Interviewer: The target is a TfoX N-terminal domain-containing protein: MAYDNFLADRIRLCLKEKHISFEEKKMMGGLCFMVEDKMCVGVVKDNLMARIDPDIYDKALQKKGCREMDFTGRPMKGFVFVEPEGIDLDQDLNYWIQLCLKYNPKAKSSKKKQP

The starting nanobody is: ELQLVESGGGLVQAGGSLTVSCAASGDISGILIMGWSRQAPGKERELVAEIIGRGLIDYADTVKGRFTISRDNAKNTLYLQMNSLKPEDTAMYYCAALQAIPGNNVAEHWGQGTQVTVSG

Computed backbone of the complex, before any changes:
């Protein structure tokens, strides 16, 4: 009952090669990679969970393997799942991780942004 | 805010069946995962079954083939059908959800639990 540890290892290597500091958090059968105290990427079963700029959300959904994270018919823009066929190649995984890293500085944290 | 309420627990004989339910209400937007965990006396809480996104289902090895998780999206209700129950299935059964929340973060939510007791 868990997440794909091989995918998690691929994410660890990618973030380390880019010199990104991160913290791992296990949550309900998944693994979240926290960057600057914000969820950046995650692994749920064999899927990548990606937090991307909401402005590119509709375009991102056109990419192979990318799907809405929709449990109740009320999806949250900017959160997508990417199935294995969309991340089998390291270059495709890198593409998604780079989108997540690009958005991460714009993302808000409950700990960080309280006007 | 998201609220989870379990029901359907009770006493059942070994080999019997029972269904527990979890009603989700309040802010149900952004739910990513829903599932069932259980905690037996003196043991740590363990994940039993979960539905991920639009229907990926995963079970703990100890319940595969005996338990079935399902959902009714019209009622926002999660079910766990438990068949061929054993005394070791005795536990408090908790509904849980992982939700994407305002501020683009994630949070875990837990219900109060419903007791399942299997006498043998």
């Amino acid at each position: 009952m868990a997440y794909d540890n091989f995918l998690a290892d691929r994410i660890r290597l990618c973030l380390k090669e880019k010199h990104i500091s991160f913290e791992e958090k296990k949550m309900m059968g998944g693994l979240c990679f926290m960057v600057e105290d914000k969820m950046c990427v995650g692994v749920v079963k064999d899927n990548l969970m990606a937090r991307i700029d909401p402005d590119i959300y509709d375009k991102a959904l056109q990419k192979k393997g990318c799907r809405e994270m929709d449990f109740t018919g009320r999806p949250m823009k900017g959160f997508v799942f990417v199935e294995p066929e969309g991340i089998d190649l390291d270059q495709d995984l890198n593409y998604w991780i780079q989108l997540c890293l690009k958005y991460n500085p714009k993302a808000k944290s409950s700990k960080k942004k309280q006007p | 805010e998201l609220q989870l309420v379990e029901s359907g627990g009770g006493l059942v004989q070994a080999g019997g069946s029972l269904t527990v339910s979890c009603a989700a209400s309040g802010d149900i937007s952004g739910i990513l995962i829903m599932g069932w965990s259980r905690q037996a006396p003196g043991k740590e809480r363990e994940l039993v079954a979960e539905i991920i996104g639009r229907g990926l289902i995963d079970y703990a090895d100890t319940v595969k083939g005996r338990f079935t998780i399902s959902r009714d999206n019209a009622k926002n209700t999660l079910y766990l059908q438990m068949n061929s129950l054993k005394p070791e299935d005795t536990a408090m059964y908790y509904c849980a959800a992982l939700q994407a929340i305002p501020g683009n973060n994630v949070a875990e939510h837990w219900g109060q639990g419903t007791q399942v007791t299997v006498s043998g």

Designer: Every structure and every effect on binding here comes from computation, not experiment.

Interviewer: Numbering sequentially along each chain, the first mutant has phenylalanine in place of the binder's Leu32, a CDR1 residue resting on target Met69. Can this edit be regarded as beneficial?

Designer: Yes, it is predicted to help, and it becomes the baseline. Phe32 keeps target Met69 and adds Met49, probably because the ring fills more of this methionine-lined surface.

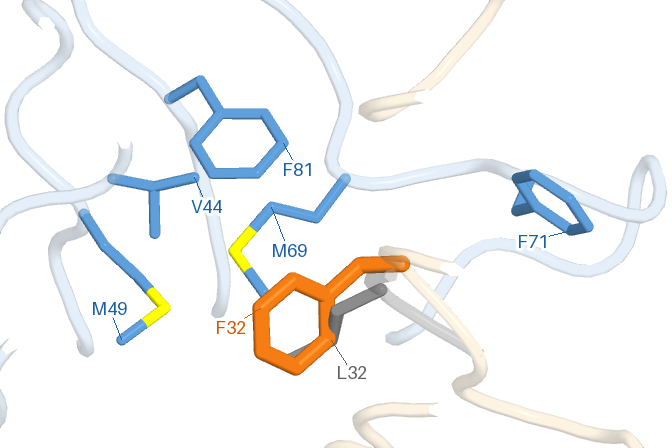
Phenylalanine (orange) in place of Leu32 (gray), with target residues including Met49 and Met69 in blue. These views use one predicted model apiece and draw its polar contacts as dashes; only those that persist from model to model count as bonds in the text.

Interviewer: Does valine in place of that Phe32, which touches target Met49 and Met69, enhance affinity?

Designer: No, predicted affinity is diminished, so Phe32 stays. Valine retains only target Met69 and seems too short to span the patch.

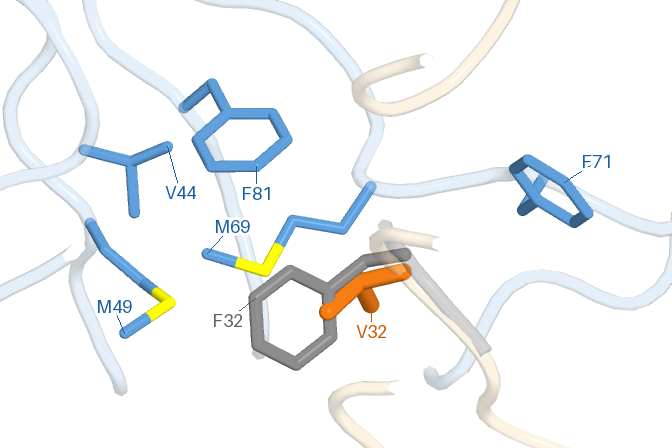
Valine in place of Phe32, with target Met49 and Met69.

Interviewer: Next come histidine in place of CDR2's Arg54, which contacts target Asp70, and threonine in place of CDR3's Asn105, which hydrogen-bonds to the target backbone at Asp37 and Met39. Summarise the consequence.

Designer: Predicted binding is essentially unaltered, and neither edit is kept. His54 preserves the Asp70 contacts, while Thr105 only grazes the target. New CDR1 contacts may compensate.

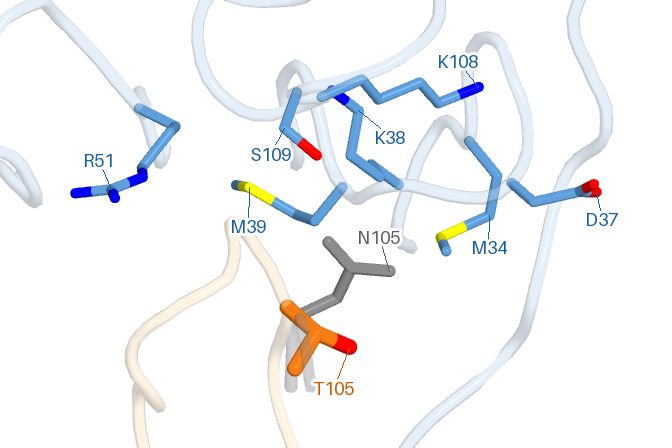
Threonine in place of Asn105, with target Asp37, Lys38 and Met39.

Interviewer: Take tyrosine in place of Phe32, on target Met49 and Met69, with tryptophan in place of Asn105, against target Met34, Lys38 and Met39. Would that bind better or worse?

Designer: Far worse, by prediction. The binder cannot be placed reliably, so contacts cannot tell us which edit is responsible.

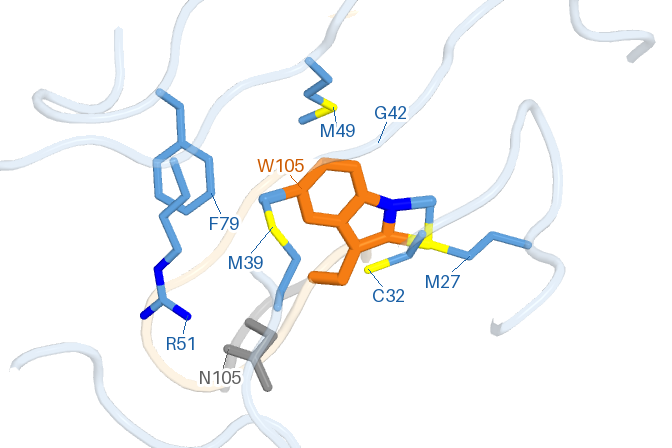
Tryptophan in place of Asn105, with target Met39, Met49 and Phe79.

Interviewer: CDR3's Pro102 leans on target Met76. With isoleucine in its place, does the mutant bind less well?

Designer: No, it is expected to bind about as well, and the baseline stands. Ile102 finds no lasting contact, suggesting that the proline's contributes little.

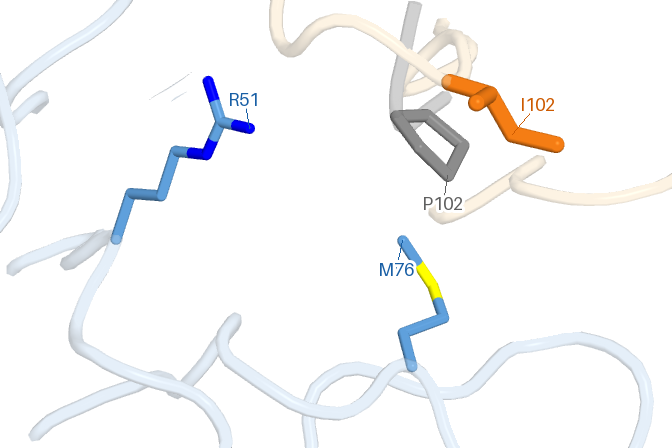
Isoleucine in place of Pro102, with target Arg51 and Met76.

Interviewer: CDR2's Gly53 skims target Asp70, Phe71 and Phe81, while CDR3's Glu108 touches target Met27 and bonds to the Met28 backbone. Are valine in place of Gly53 and serine in place of Glu108 beneficial?

Designer: No, they are predicted to be detrimental. Val53 presses on target Asp70 and Phe81, but binder Arg54 loses Asp70 and Ser108 makes no stable contact. Either loss could matter.

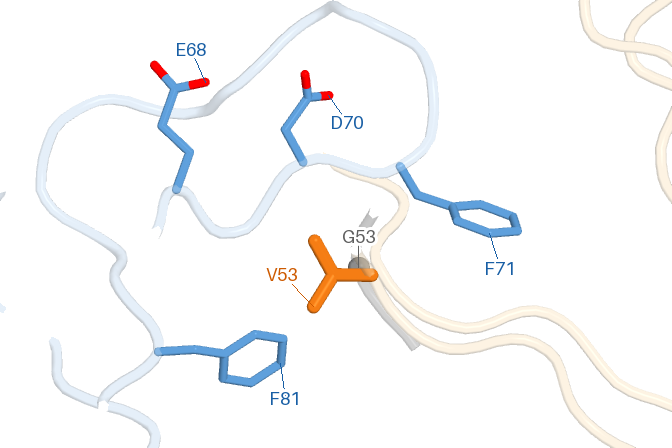
Valine in place of Gly53, with target Asp70 and Phe81.

Interviewer: Does affinity improve with alanine in place of that lightly engaged Gly53, plus methionine in place of CDR3's Val106, which touches target Met27?

Designer: No, computed affinity is comparable, and neither is kept. Ala53 meets target Met69, Asp70 and Phe81, and Met106 adds target Met39 and Met49. Binder Arg54 again loses Asp70, perhaps cancelling the gains.

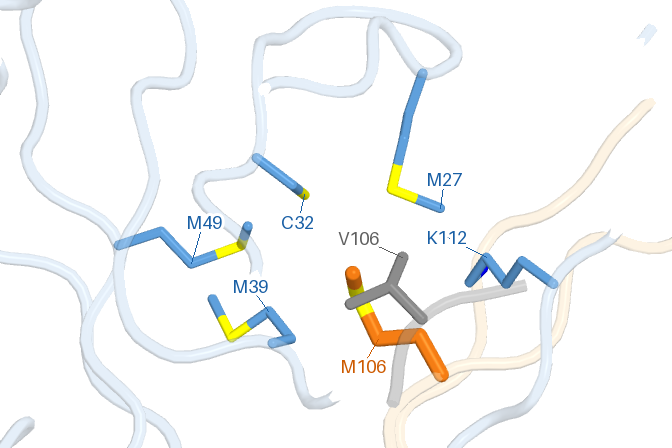
Methionine in place of Val106, with target Met27, Met39 and Met49.

Interviewer: Summarise the effect in CDR3 of methionine in place of Pro102, on target Met76, and arginine in place of Ala107, which has no regular partner.

Designer: Enhanced binding is predicted, and both join the baseline. Met102 keeps target Met76, Arg107 brushes target Met27, and CDR1 gains contacts with target Thr72 and Arg74. The benefit may be indirect, since the edited residues' own contacts hardly explain it.

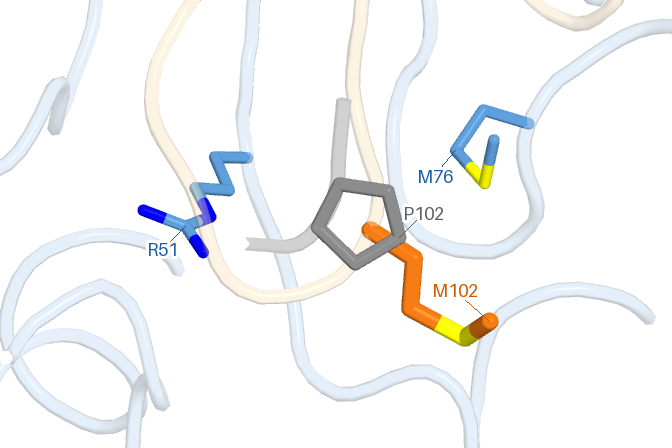
Methionine in place of Pro102, with target Arg51 and Met76.

Interviewer: Now CDR3 gets lysine in place of Asn104, whose backbone bonds to target Arg51, and isoleucine in place of Val106, on target Met27. Better or worse?

Designer: Better in the predictions, so both are carried forward. Lys104 keeps the backbone bond, while Ile106 adds target Met39, Met49 and Phe79. Fuller hydrophobic packing is a plausible cause, though neither edit is isolated.

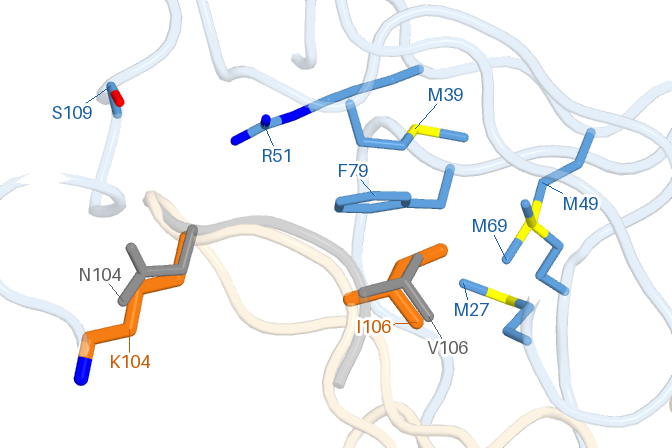
Isoleucine in place of Val106 and lysine in place of Asn104, with target Met27, Met39 and Arg51.

Interviewer: Consider leucine in place of CDR2's Glu50, on target Met1, and arginine in place of Asn105, bonded to the target's Asp37 and Met39 backbone. Does this bind less well?

Designer: No, it is predicted to bind better and becomes the baseline. Leu50 adds target Met28, and Arg105 forms salt bridges with target Glu23 and Asp37, despite the target's positive Lys25 nearby. Both seem well matched: a nonpolar side chain among methionines, and a basic one between acids.

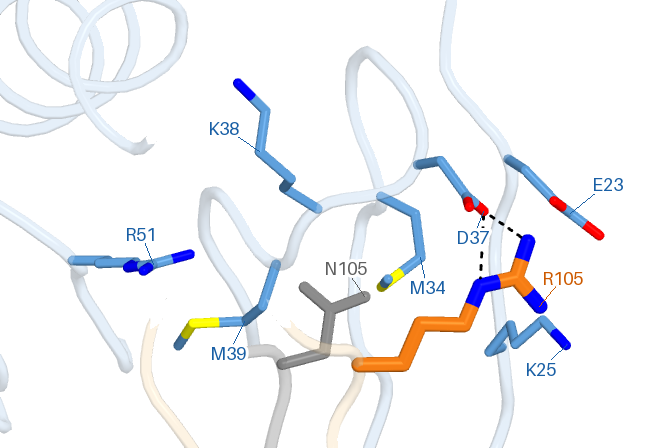
Arginine in place of Asn105, with target Glu23, Lys25 and Asp37.

Interviewer: Is it beneficial to put phenylalanine in place of CDR1's Gly30, just reaching target Met76, and isoleucine in place of Leu50, on target Met1 and Met28?

Designer: No, it is modelled as strongly detrimental. Phe30 settles on Met76, but Ile50 loses Met28, and binder Ile31 loses its backbone bond to target Phe71. The loop may need glycine's flexibility, or position 50 leucine's shape.

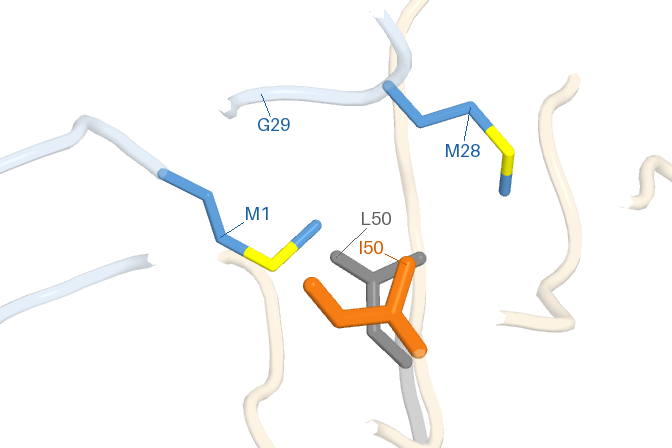
Isoleucine in place of Leu50, with target Met1 and Met28.

Interviewer: Gly53 lightly contacts target Met69 through Phe71 and Phe81, and CDR2's Tyr59 grazes target Met1. Do methionine in place of Gly53 and isoleucine in place of Tyr59 enhance affinity?

Designer: No, predicted affinity is greatly diminished. Met53 lies against target Arg67, Glu68, Met69 and Phe81, while Ile59 stays marginal. Those added contacts do not explain the drop, though crowding might.

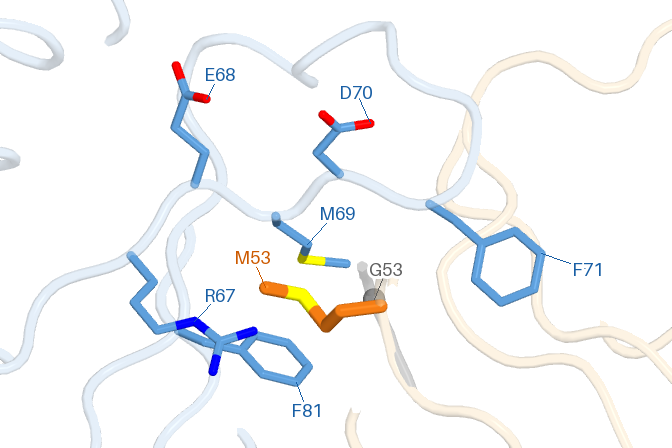
Methionine in place of Gly53, with target Arg67, Glu68, Met69 and Phe81.

Interviewer: Summarise the effect of histidine in place of both CDR1's Met34, on target Phe71, and CDR2's Leu56, skimming target Asn47.

Designer: Reduced binding is predicted. His34 still meets Phe71 and His56 brushes target Arg67 and Glu83, but binder Ile31 and Arg71 lose their hydrogen bonds to the Phe71 backbone. A more polar neighbour may unsettle that target loop.

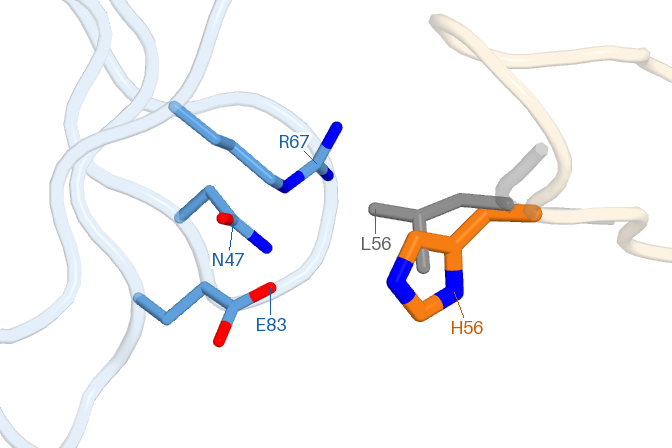
Histidine in place of Leu56, with target Asn47, Arg67 and Glu83.

Interviewer: Would glutamine alone in place of Gly53, close to target Asp70 and Phe81, bind better or worse?

Designer: Far worse than the baseline, as modelled. Gln53 bonds to the target's Glu68 backbone and touches Phe81, but binder Phe32 loses target Met76 and binder Ile33 loses target Met28. Bulk here appears to disturb packing elsewhere.

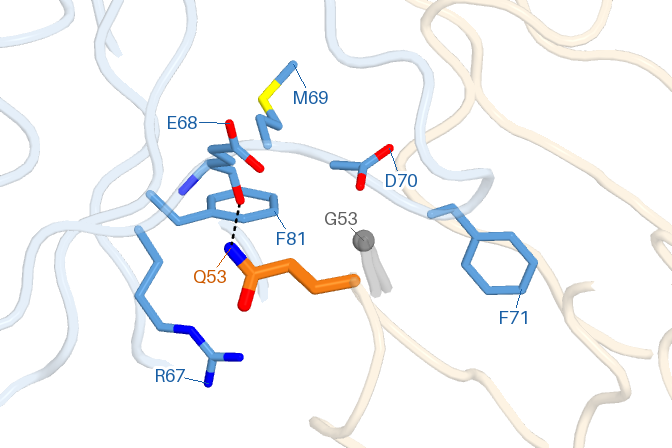
Glutamine in place of Gly53, with target Glu68 and Phe81.

Interviewer: Take serine in place of CDR2's Asp58, against target Met1 and Lys45, and isoleucine in place of CDR3's Ala97, grazing target Met28. Does that bind less well?

Designer: Yes, predicted binding is much weaker. Ser58 keeps only Lys45, Ile97 gains nothing, and the binder shifts, its Ile31 losing target Phe71. Either the missing negative charge or the added bulk could be responsible.

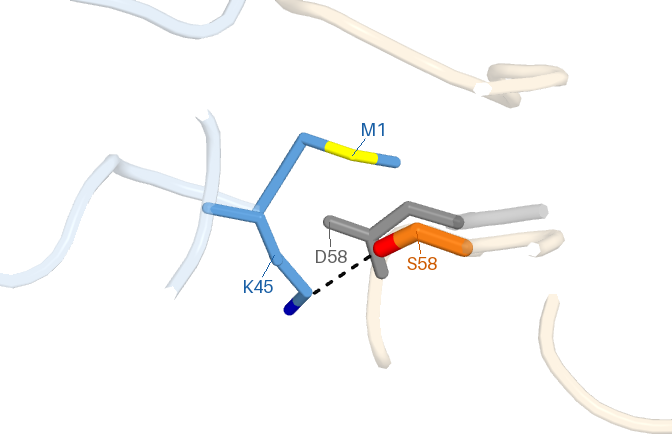
Serine in place of Asp58, with target Met1 and Lys45.

Interviewer: Can valine in place of Leu50, on target Met1 and Met28, be beneficial alongside leucine in place of Met102, now only brushing target Arg51?

Designer: No, the pair is computed to be highly detrimental. Leu102 remains peripheral, while Val50 loses Met28, as isoleucine does. This suggests, without proving it, that side chains branching near the backbone fit poorly at 50.

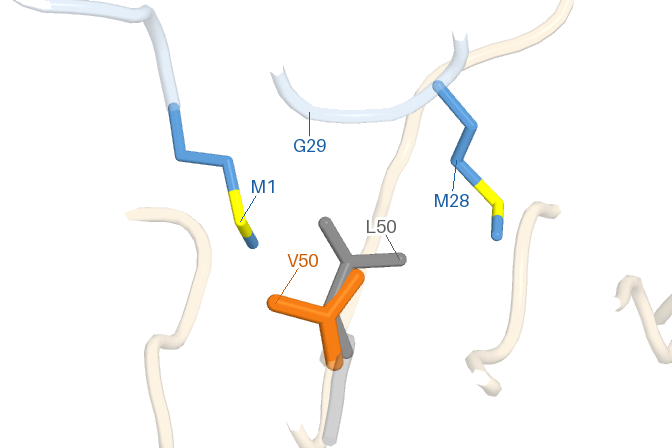
Valine in place of Leu50, with target Met1 and Met28.

Interviewer: Binder Arg54 now forms a salt bridge with target Asp70, as Arg105 does with target Glu23 and Asp37. Do lysine in place of Arg54 and asparagine in place of Arg105 enhance affinity?

Designer: No, expected affinity is diminished. Lys54 pairs with target Glu68 instead, and Asn105 returns to bonding with the target backbone. Losing the salt bridges at 105 is a likely cost, though lysine may contribute.

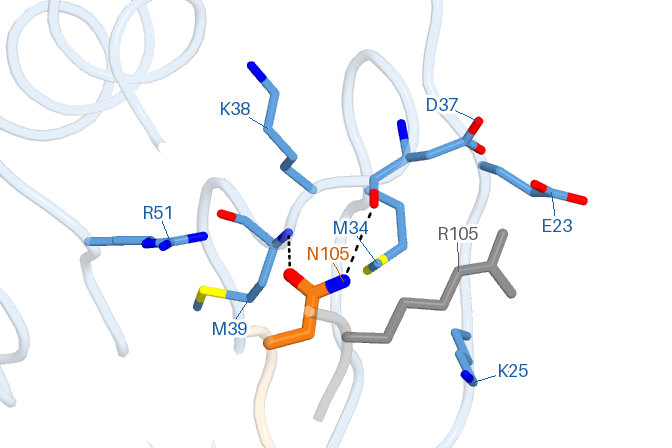
Asparagine in place of Arg105, with target Glu23, Asp37 and Met39.

Interviewer: What about asparagine in place of CDR2's Ile51, on target Phe71, with tyrosine in place of Asp58, on target Met1 and Lys45? Better or worse?

Designer: Far worse in the predictions, with no dependable binding arrangement to inspect. Losing a hydrophobic partner for Phe71, or an acid near Lys45, is only a possible explanation.

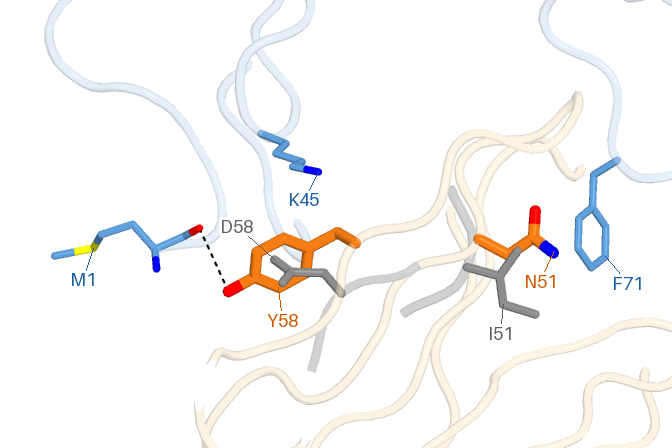
Tyrosine in place of Asp58 and asparagine in place of Ile51, with target Met1, Lys45 and Phe71.

Interviewer: With valine in place of that same Asp58, and isoleucine in place of CDR3's Leu98, on target Met27 and Met28, does the mutant bind less well?

Designer: Yes, far less well, by prediction. Ile98 keeps its partners, but Val58 retains only target Lys45, binder Leu50 loses target Met1, and binder Ile33 loses target Met28. Every mutant lacking Asp58 fares badly, although each carries another edit.

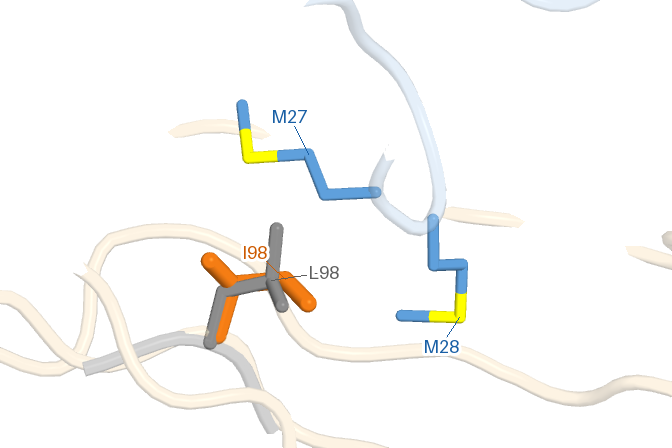
Isoleucine in place of Leu98, with target Met27 and Met28.

Interviewer: Which design is best overall?

Designer: The baseline carrying Phe32, Leu50, Met102, Lys104, Arg105, Ile106 and Arg107. It is predicted to bind far better than the start, with a confidently modelled interface. Its sequence is: ELQLVESGGGLVQAGGSLTVSCAASGDISGIFIMGWSRQAPGKERELVALIIGRGLIDYADTVKGRFTISRDNAKNTLYLQMNSLKPEDTAMYYCAALQAIMGKRIREHWGQGTQVTVSG

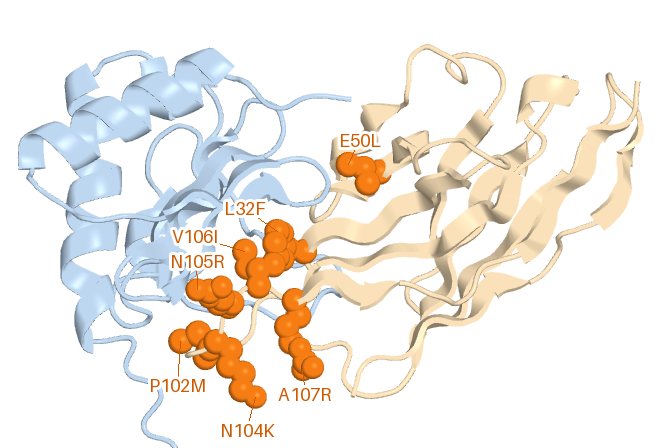
The final complex, with the target pale blue, the binder pale orange and side chains differing from the start as orange spheres.

Interviewer: What does this target want from a binder?

Designer: The predictions favor well-fitted hydrophobic side chains against its methionines. The clearest case is phenylalanine at binder position 32, on target Met49 and Met69. Paired edits support leucine at 50, on target Met1 and Met28, and isoleucine at 106, which ends up on target Cys32 and Met39. Binder Ile33 and Leu98 also cover target Met28, while binder Ile31, Met34, Ile51 and Arg71 surround target Phe71.

Among charged residues, they favor arginine at 105 for target Glu23 and Asp37, and aspartate at 58 near target Lys45, again on paired evidence. Position 53 is best kept small, even when a larger residue adds contacts. Less certainly, they argue against valine or isoleucine at 50 and polar replacements at 34 or 51, beside target Phe71.